The target was a phosphoesterase from an unclassified member of the Actinomycetota: MSRRRSMAKEESSVRIGVISDTHGYLDPGVLEVFAGVDHIIHAGDVMDARILARLATLAPVTAVAGNMDEGKLGRLPREVAGRVDGVSFVVGHKRKRLLKRLAQGKIDGFGKHDLPGLVVTGHDHLPAVEWVDGTLFLNPGSASAPHYEDDDPTVAVVESGRAGLDVRFVRLARRAGEGS

The starting design was a 94-residue minibinder: EGEEIEETVRVRLYDLDGKDDKKSEKKREKMANRLAKQMLKQFKKSSKKLKKLAKKSKNAKADQSYSINFAPEPPGKKGKPLYELKLTLTGKID

Predicted structure:
Amino acid sequence: MSRRRSMAKEESSVRIGVISDTHGYLDPGVLEVFAGVDHIIHAGDVMDARILARLATLAPVTAVAGNMDEGKLGRLPREVAGRVDGVSFVVGHKRKRLLKRLAQGKIDGFGKHDLPGLVVTGHDHLPAVEWVDGTLFLNPGSASAPHYEDDDPTVAVVESGRAGLDVRFVRLARRAGEGS
Amino acid sequence: EGEEIEETVRVRLYDLDGKDDKKSEKKREKMANRLAKQMLKQFKKSSKKLKKLAKKSKNAKADQSYSINFAPEPPGKKGKPLYELKLTLTGKID
Repeated sequence: MSRRRSMAKEESSVRIGVISDTHGYLDPGVLEVFAGVDHIIHAGDVMDARILARLATLAPVTAVAGNMDEGKLGRLPREVAGRVDGVSFVVGHKRKRLLKRLAQGKIDGFGKHDLPGLVVTGHDHLPAVEWVDGTLFLNPGSASAPHYEDDDPTVAVVESGRAGLDVRFVRLARRAGEGS
Repeated sequence: EGEEIEETVRVRLYDLDGKDDKKSEKKREKMANRLAKQMLKQFKKSSKKLKKLAKKSKNAKADQSYSINFAPEPPGKKGKPLYELKLTLTGKID
């Protein structure tokens, strides 16, 4: 009781873990990278529901179905629109389909005049980021099966606060044969 | 009136284990270059569009800037320097 002092209100930031194309394998390093995030987005091709359960031990999970999930995981939607604090987002597996639906005003809460802050896709297994008219388009790459052009598996973390957006790509490269 | 708006996007690249052999460094550099090229390409297109819209409006002015910087390593991680691409969008109403 003797340690009471005036605390300045700290500004909070939103941290969102972004992962895709796990294809039935969840690298243990992902749990380390996503420790402390406020939300996790899985952009599809999950292929094992236990992956979503493991991620959910860290934070709430939004997941969509990829082309490899249909009929296997049952209830995953093809797209989700949502919000984590002040960060609006839309996630879907295939970029062309998702962008077409956004342009057509077919995603609830968004349209030509009210675009989300963050658009997340997967499928290509290649990390990508674009900033267009105040919308951040993000593909975290594949967490298990990188594109054949010598890329390692990756995930991303998006942080949003008063200073702006910060996108961190984390390569999940493993130390081969290292004992330490 | 005369209000200035600034919005910044930062993209950074890390390795989970910080491996520093030559192959790993080459892979990091290749990925960083790919991401930077992609984002700068779209940023430049957006800048031209915003400037066109600003010229059509007597009450609005839009400007964009960008920089490419190497950031220091994150606290608690050891390894190669971070790659950082910082993009800044500035808008002003005259």

The site centered on the target's strand from Asp166 to Arg171, which paired backbone to backbone with the binder's first strand. Next to it, the binder's helix lay over the target's Leu126 to Val132 and reached an acidic loop, Asp150 to Asp152. A target helix carrying Gly29, Glu32 and Val33 bordered the other side. Every structure and binding outcome described here was computed, not measured.

Each mutant was built on the best design so far, the parent sequence, and compared with it. Residues numbered above 94 always belong to the target.

The first mutant was Arg12Tyr/Arg28Phe. On the binder's strand, Arg12 made a salt bridge with Asp166 and backbone hydrogen bonds with Val167 and Phe169, while lying near the like-charged Arg168. In the helix, Arg28 rested against Arg171. The pair was predicted to weaken binding severely. No reliable bound structure emerged, and the blame could not be assigned to either aromatic ring alone.

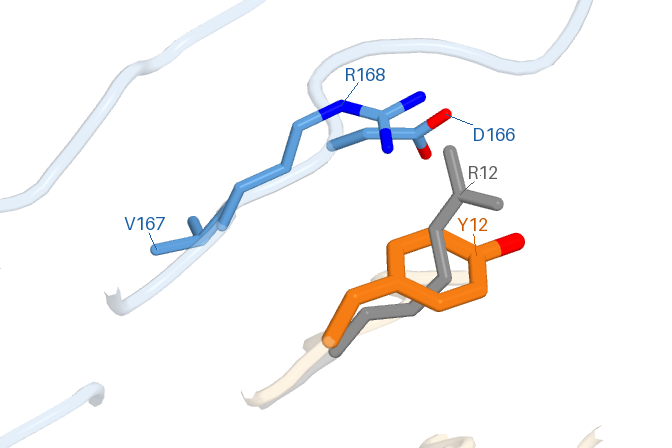
Arg12Tyr near the target's Asp166, Val167 and Arg168, with the old side chain in gray, the new one in orange and target residues in blue. The close-ups each come from a single predicted structure, whose polar contacts are dashed; the text counts only contacts that most of the models share.

Phe43Tyr added a hydroxyl to a helix residue that only grazed Trp131. Predicted affinity was essentially unchanged. The tyrosine made no lasting contact with the target, so its hydroxyl apparently had nothing to offer the interface.

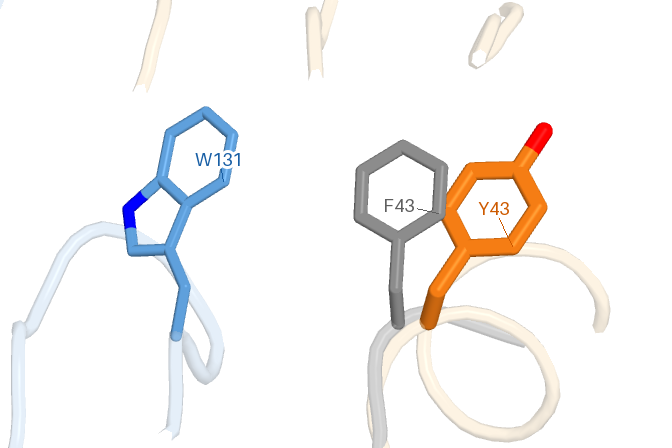
Phe43Tyr and the target's Trp131.

Leu16Gln/Leu35Val changed two leucines. Leu16, in the loop after the first strand, lay against the target's Gly29 and Leu172, while Leu35, in the helix, covered Pro127, Ala128 and Phe169. This mutant was expected to hurt binding. Gln16 kept the old contacts and added hydrogen bonds to the target's Gly29 backbone and Glu32, but Val35 only brushed Pro127 and Val129. The shorter side chain may have left a hydrophobic patch poorly covered, though the two effects were not separated.

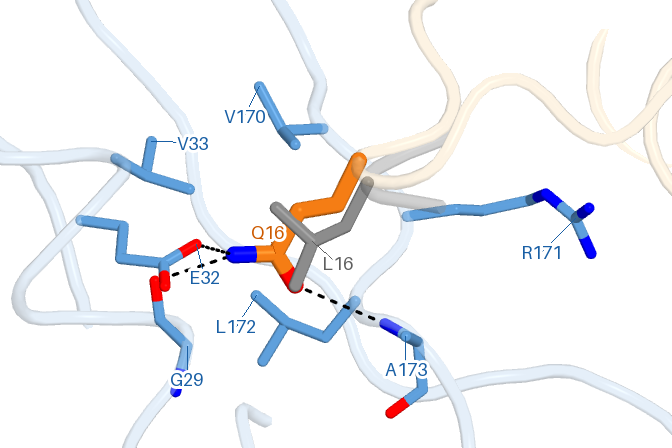
Leu16Gln among the target's Gly29, Glu32, Val33 and Val170 to Ala173.

Next came Tyr14Val/Leu16Val/Ser24Ile/Leu89Lys. The binder's Tyr14 leaned on Arg168 and paired with the backbone of Phe169 and Arg171, and Leu16 continued that pairing. Ser24 and Leu89 had only glancing contact with Arg171 and Trp131, respectively. Predicted affinity was far lower, and the complex could not be modelled with confidence. Shrinking two well-packed side chains was a plausible cause, but any of the four mutations could have contributed.

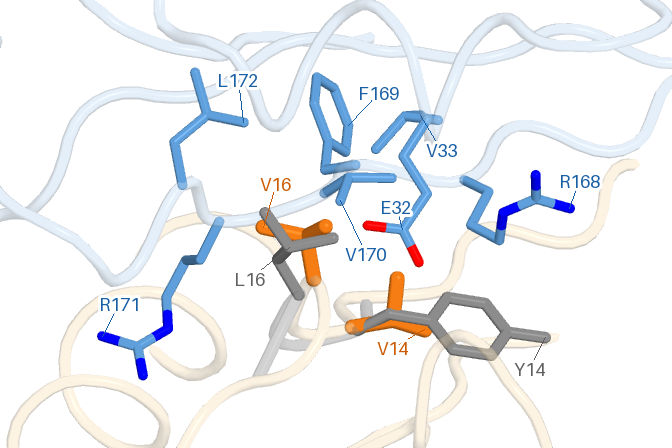
Tyr14Val and Leu16Val beside the target's Glu32, Val33 and Arg168 to Leu172.

Leu35Thr changed only the binder leucine that sat over Pro127, Ala128 and Phe169. It was predicted to weaken binding drastically, leaving no dependable pose. Threonine is shorter than leucine and carries a hydroxyl, which is costly to bury without a partner. This nonpolar patch probably needed both the reach and the greasiness of leucine.

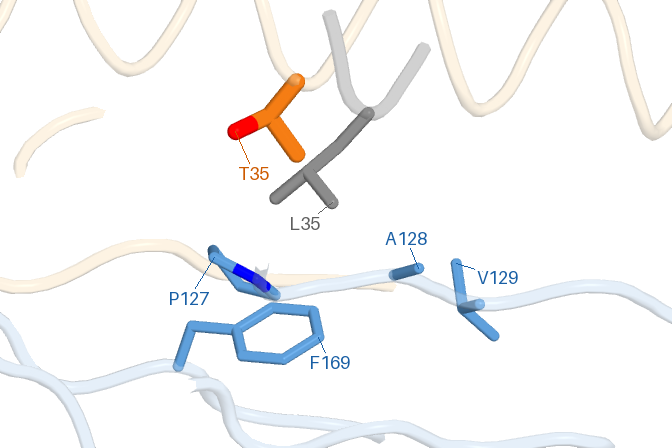
Leu35Thr with the target's Pro127, Ala128, Val129 and Phe169.

Lys19Leu replaced a loop lysine at the fringe of Arg174 and Arg175. The expected effect on binding was negligible. Leu19 settled against Arg171, Leu172 and Ala173, while the binder's Leu13 lost touch with Arg171. New packing at this edge brought no evident net benefit.

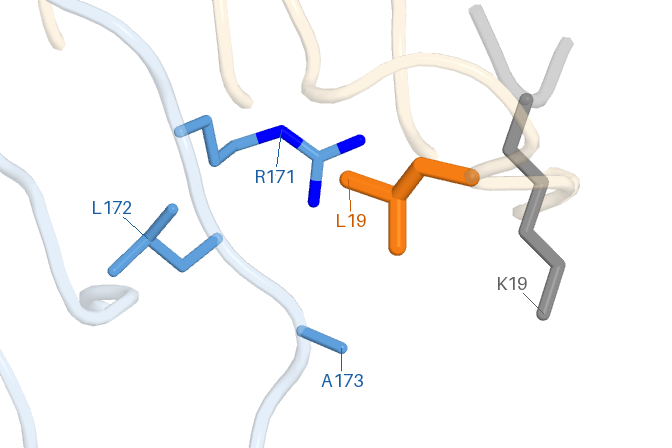
Lys19Leu near the target's Arg171, Leu172 and Ala173, with the old binder overlaid on the new pose.

Phe43Met returned to the helix residue that skimmed Trp131. Predicted affinity was lower. Like the tyrosine before it, methionine had no consistent target contact, so the contacts did not explain the difference. An aromatic ring here may have supported the binder's own fold.

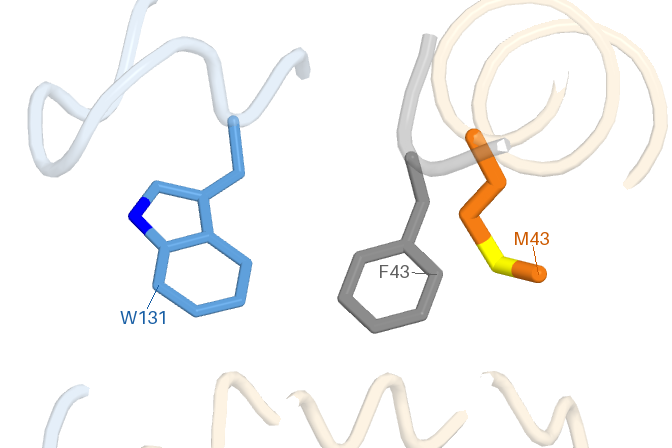
Phe43Met and the target's Trp131.

Ser24Ala removed the hydroxyl from a helix residue in faint contact with Arg171. It was expected neither to help nor to hurt. Alanine touched the arginine just as lightly, suggesting that the hydroxyl was dispensable.

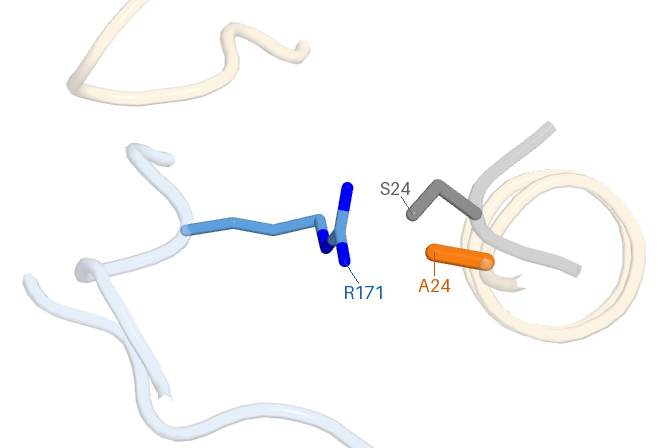
Ser24Ala beside the target's Arg171.

Asp17Met altered a binder loop residue that formed a salt bridge with Arg175. The mutation was predicted to weaken binding. Methionine only brushed Ala173, and fresh contacts made by the binder's Leu16 and Lys27 did not make up the difference. Aspartate was probably the better match for this arginine-rich end of the target.

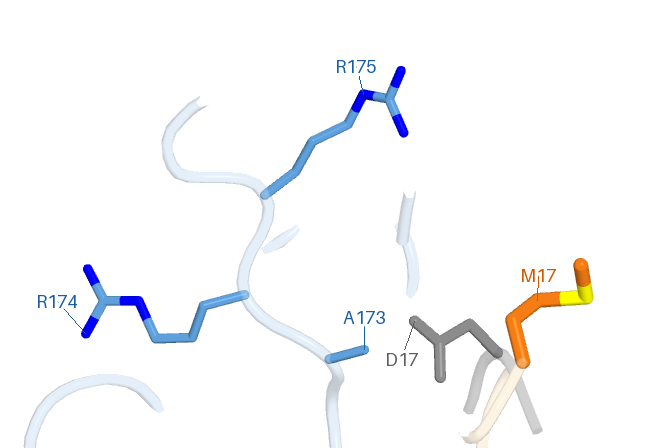
Asp17Met near the target's Ala173, Arg174 and Arg175.

Val11Trp/Tyr14Glu changed two residues in the pairing strand: Val11, which nestled against Val129 and Phe169, and Tyr14, which lay on Arg168. The combination was expected to hurt. The binder shifted to a different pose, in which neither new residue held on to the target. Tryptophan may have been too bulky, or the tyrosine ring may have been missed. Either way, the glutamate did not find the salt bridge with Arg168 that its charge might suggest.

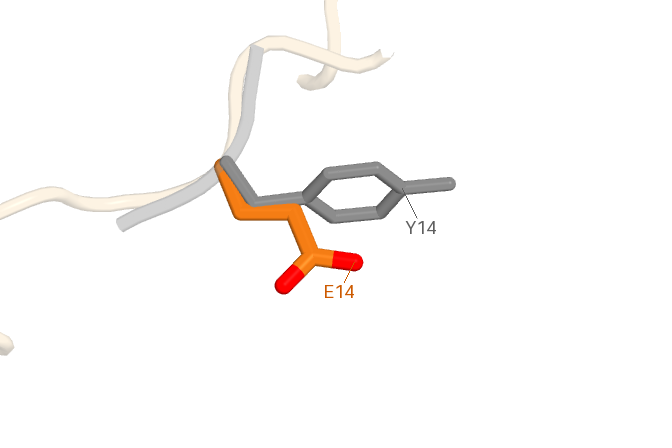
Tyr14Glu, with the old binder overlaid on the new pose.

Val11Ile added a single carbon to the binder side chain facing Val129 and Phe169. Predicted affinity stayed about level. Isoleucine kept those partners and also reached Val167, so the pocket seemed to accept either of these strand-friendly, branched residues.

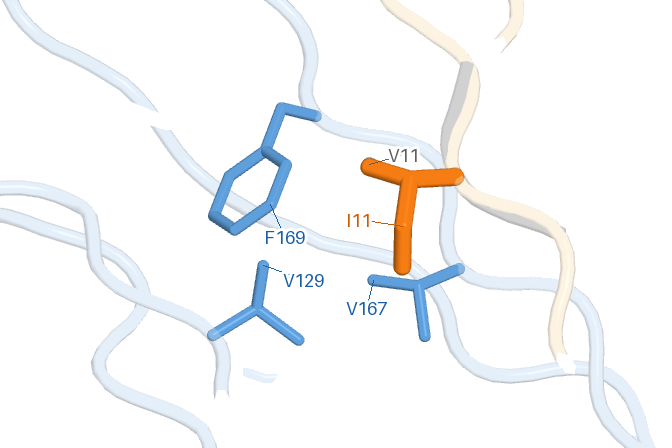
Val11Ile with the target's Val129, Val167 and Phe169.

Arg12Phe replaced the strand arginine that bridged to Asp166 and sat close to Arg168. Binding was predicted to be much the same. The ring lay across both target side chains, and the backbone hydrogen bonds survived. Added packing and reduced repulsion may have offset the lost salt bridge. This also cast suspicion on Arg28Phe in the first mutant, although tyrosine at position 12 was never tested alone.

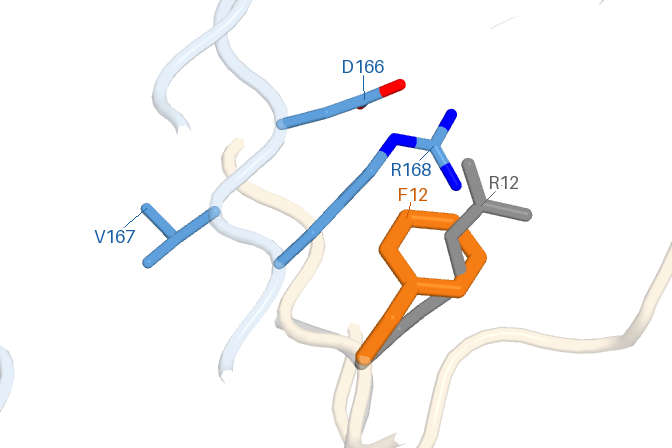
Arg12Phe near the target's Asp166, Val167 and Arg168.

Val9Asn put a polar side chain early in the binder's strand, where valine touched Trp131 and Leu165. It was predicted to strengthen binding, and the mutant became the parent sequence. Asn9 still lay against Trp131 and now hydrogen-bonded to it, while the binder's Val11 also came into contact with the ring. Tryptophan offers a polar NH as well as a flat face, and a small amide was likely able to use both features.

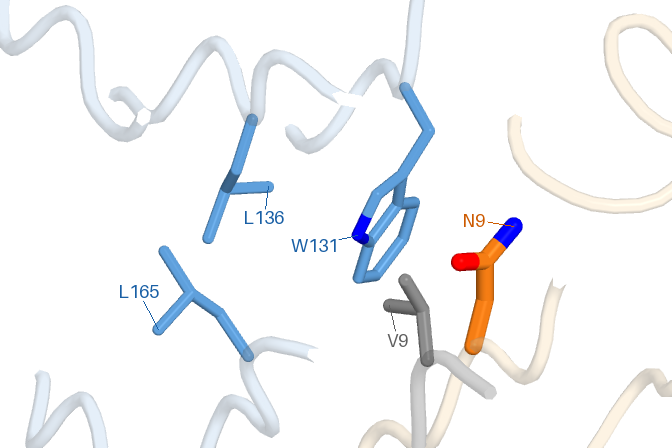
Val9Asn with the target's Trp131, Leu136 and Leu165.

The next mutant was Glu3Ile/Arg10Thr/Arg28Asn/Lys30Arg. Glu3 had no regular target contact, and Arg10 formed a salt bridge with Asp166. In the helix, Arg28 pressed against the like-charged Arg171, and Lys30 paired with Asp150 and Asp151. Predicted affinity was higher, and all four mutations were carried forward.

Ile3 stayed clear of the target, and Thr10 lost the salt bridge but kept its backbone bond to Val167. Asn28 hydrogen-bonded to Arg171, while Arg30 bridged to Asp151 and bonded to the backbone of Asp150. Trading a repulsion for a hydrogen bond at position 28 was an appealing explanation, but no mutant isolated it.

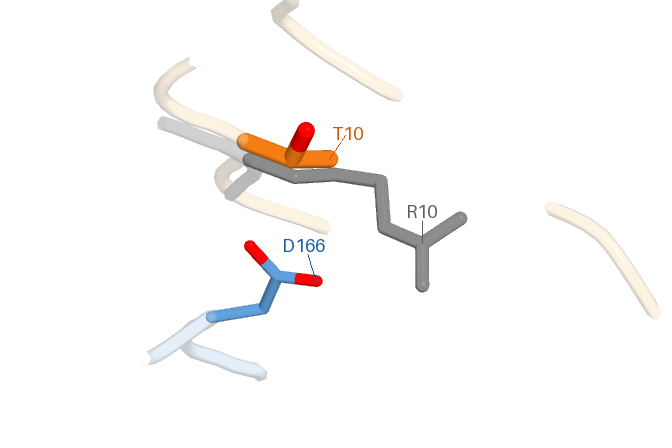
Arg10Thr beside the target's Asp166.

Leu13Ile rearranged the branching of a binder strand residue resting on Phe169. It made no appreciable difference to predicted affinity. Isoleucine touched the ring more lightly, so the exact fit here appeared to matter little.

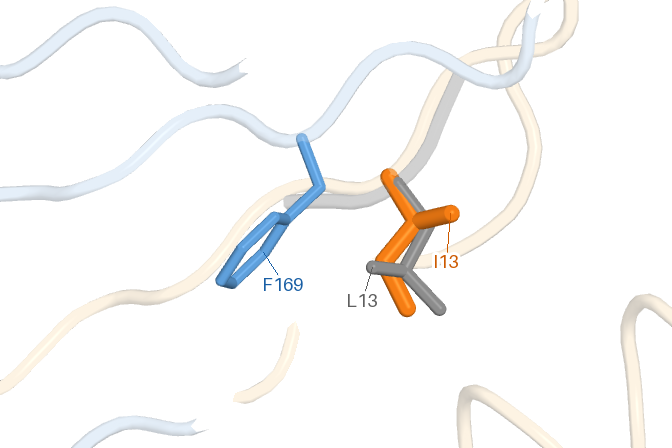
Leu13Ile and the target's Phe169.

Ser46Lys/Lys78Leu combined a helix serine that made no lasting target contact with a loop lysine that lay against the target's Glu32. The pair was expected to help, and both mutations entered the parent sequence. Lys46 reached the backbone of Trp131 with a hydrogen bond, and Leu78 tucked against the target's Val33, Arg168 and Val170. Two valines and an arginine's carbon chain make a natural seat for leucine. The gain could have come from either side of the interface, or both.

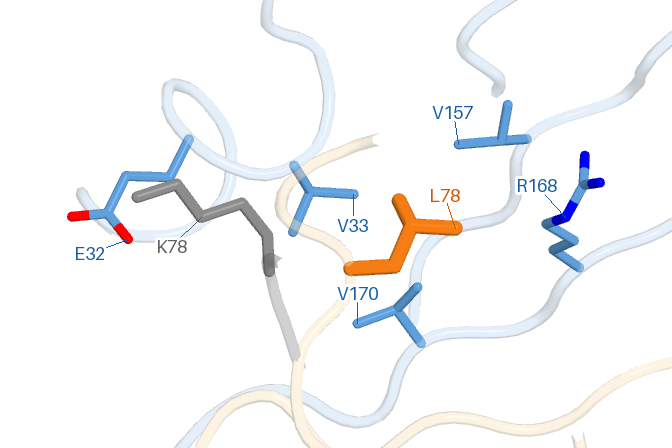
Lys78Leu among the target's Glu32, Val33, Val157, Arg168 and Val170.

Asn9Asp/Leu35Ile/Gln38Asn/Leu78Phe made four conservative swaps. In the parent sequence, Asn9 lay on Trp131, Leu35 on Pro127 and Phe169, and Leu78 on the target's Val33, Arg168 and Val170. Gln38, in the helix, hydrogen-bonded to the backbone of Pro127 and Val129. Together the mutations were predicted to weaken binding.

Asp9 and Ile35 kept the same neighbors, and Phe78 also reached Val157. However, the shorter Asn38 lost the bond to Pro127, and the binder's Thr10 lost its backbone pairing with Val167. Those missing hydrogen bonds may have outweighed the extra packing, though no single swap could be blamed.

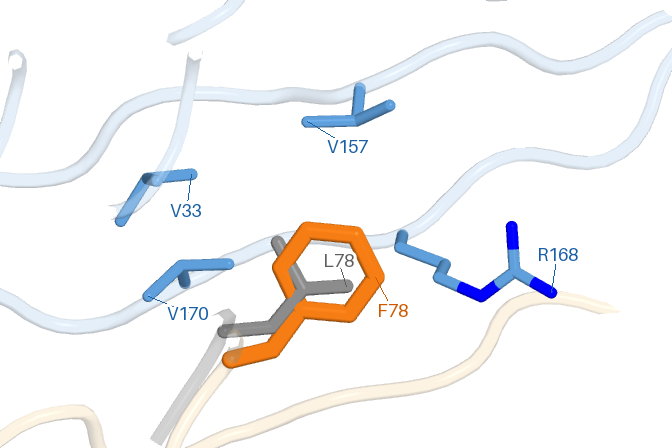
Leu78Phe with the target's Val33, Val157, Arg168 and Val170.

Leu87Tyr changed a residue in the binder's third strand that had no persistent contact with the target. Predicted affinity was higher, and the mutation was kept. Tyr87 itself only grazed Trp131. Elsewhere, the binder's Tyr14 gained a hydrogen bond to Arg168 and several helix contacts were gained or lost. The direct contact explained little, and the ring may instead have adjusted how the binder's helix and sheet sat together.

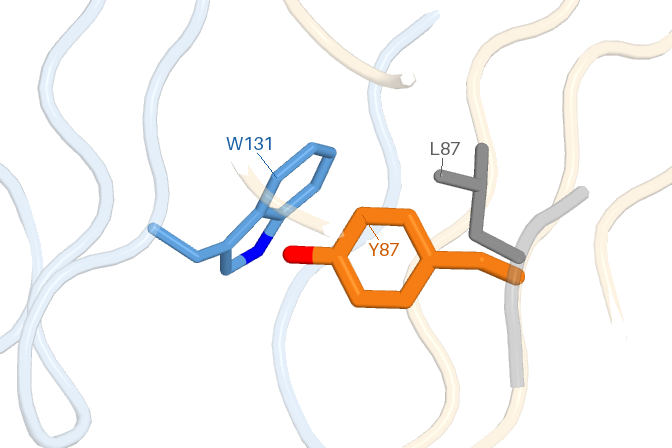
Leu87Tyr near the target's Trp131.

That mutant was the best design overall, carrying Glu3Ile/Val9Asn/Arg10Thr/Arg28Asn/Lys30Arg/Ser46Lys/Lys78Leu/Leu87Tyr. Its interface was modelled with confidence, and its predicted affinity was far higher than that of the starting design.

Its sequence was: EGIEIEETNTVRLYDLDGKDDKKSEKKNERMANRLAKQMLKQFKKKSKKLKKLAKKSKNAKADQSYSINFAPEPPGKLGKPLYELKYTLTGKID

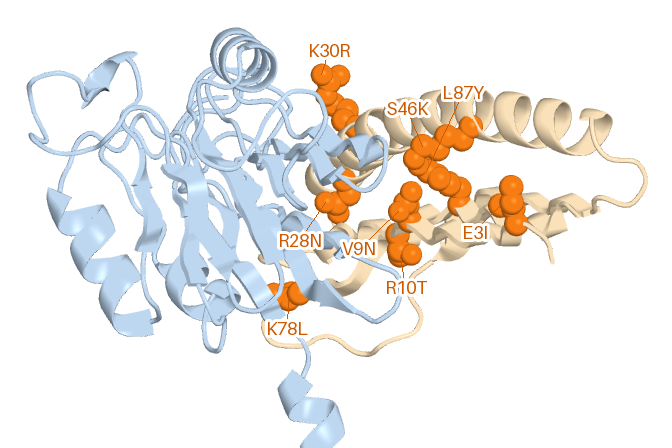
The final complex, with the target in pale blue, the binder in pale orange and side chains that differ from the start as orange spheres.

For this target, the predictions favored a binder strand that paired with the backbone of Val167, Phe169 and Arg171 through positions 10, 12, 14 and 16. Around it, they favored hydrophobic side chains of the right size: valine or isoleucine at 11, leucine or isoleucine at 13, and above all leucine at 35, over Pro127 and Phe169. Tyr14 and Leu16 stayed in the best design, and Leu78 covered the target's Val33 and Val170, although none of these was tested alone.

At the rim, the predictions favored asparagine at 9 beside Trp131, aspartate at 17 near the target's arginines, and aromatic rings at 43 and 87, where direct contact was slight. The best design also used Gln38, Gln42 and Lys46 to bond to exposed target backbone, a neutral Asn28 against Arg171, and the positive Lys27, Arg30 and Arg34 against the acidic loop.

The clearest things to avoid were a small polar residue at binder position 35 and methionine at 17 or 43. Tryptophan at 11, phenylalanine at 28, a shorter residue at 38 and losing the ring at 14 were suspect too, though each appeared only alongside other mutations. Extra contacts alone were a poor guide, since several mutants gained them with no rise in predicted affinity.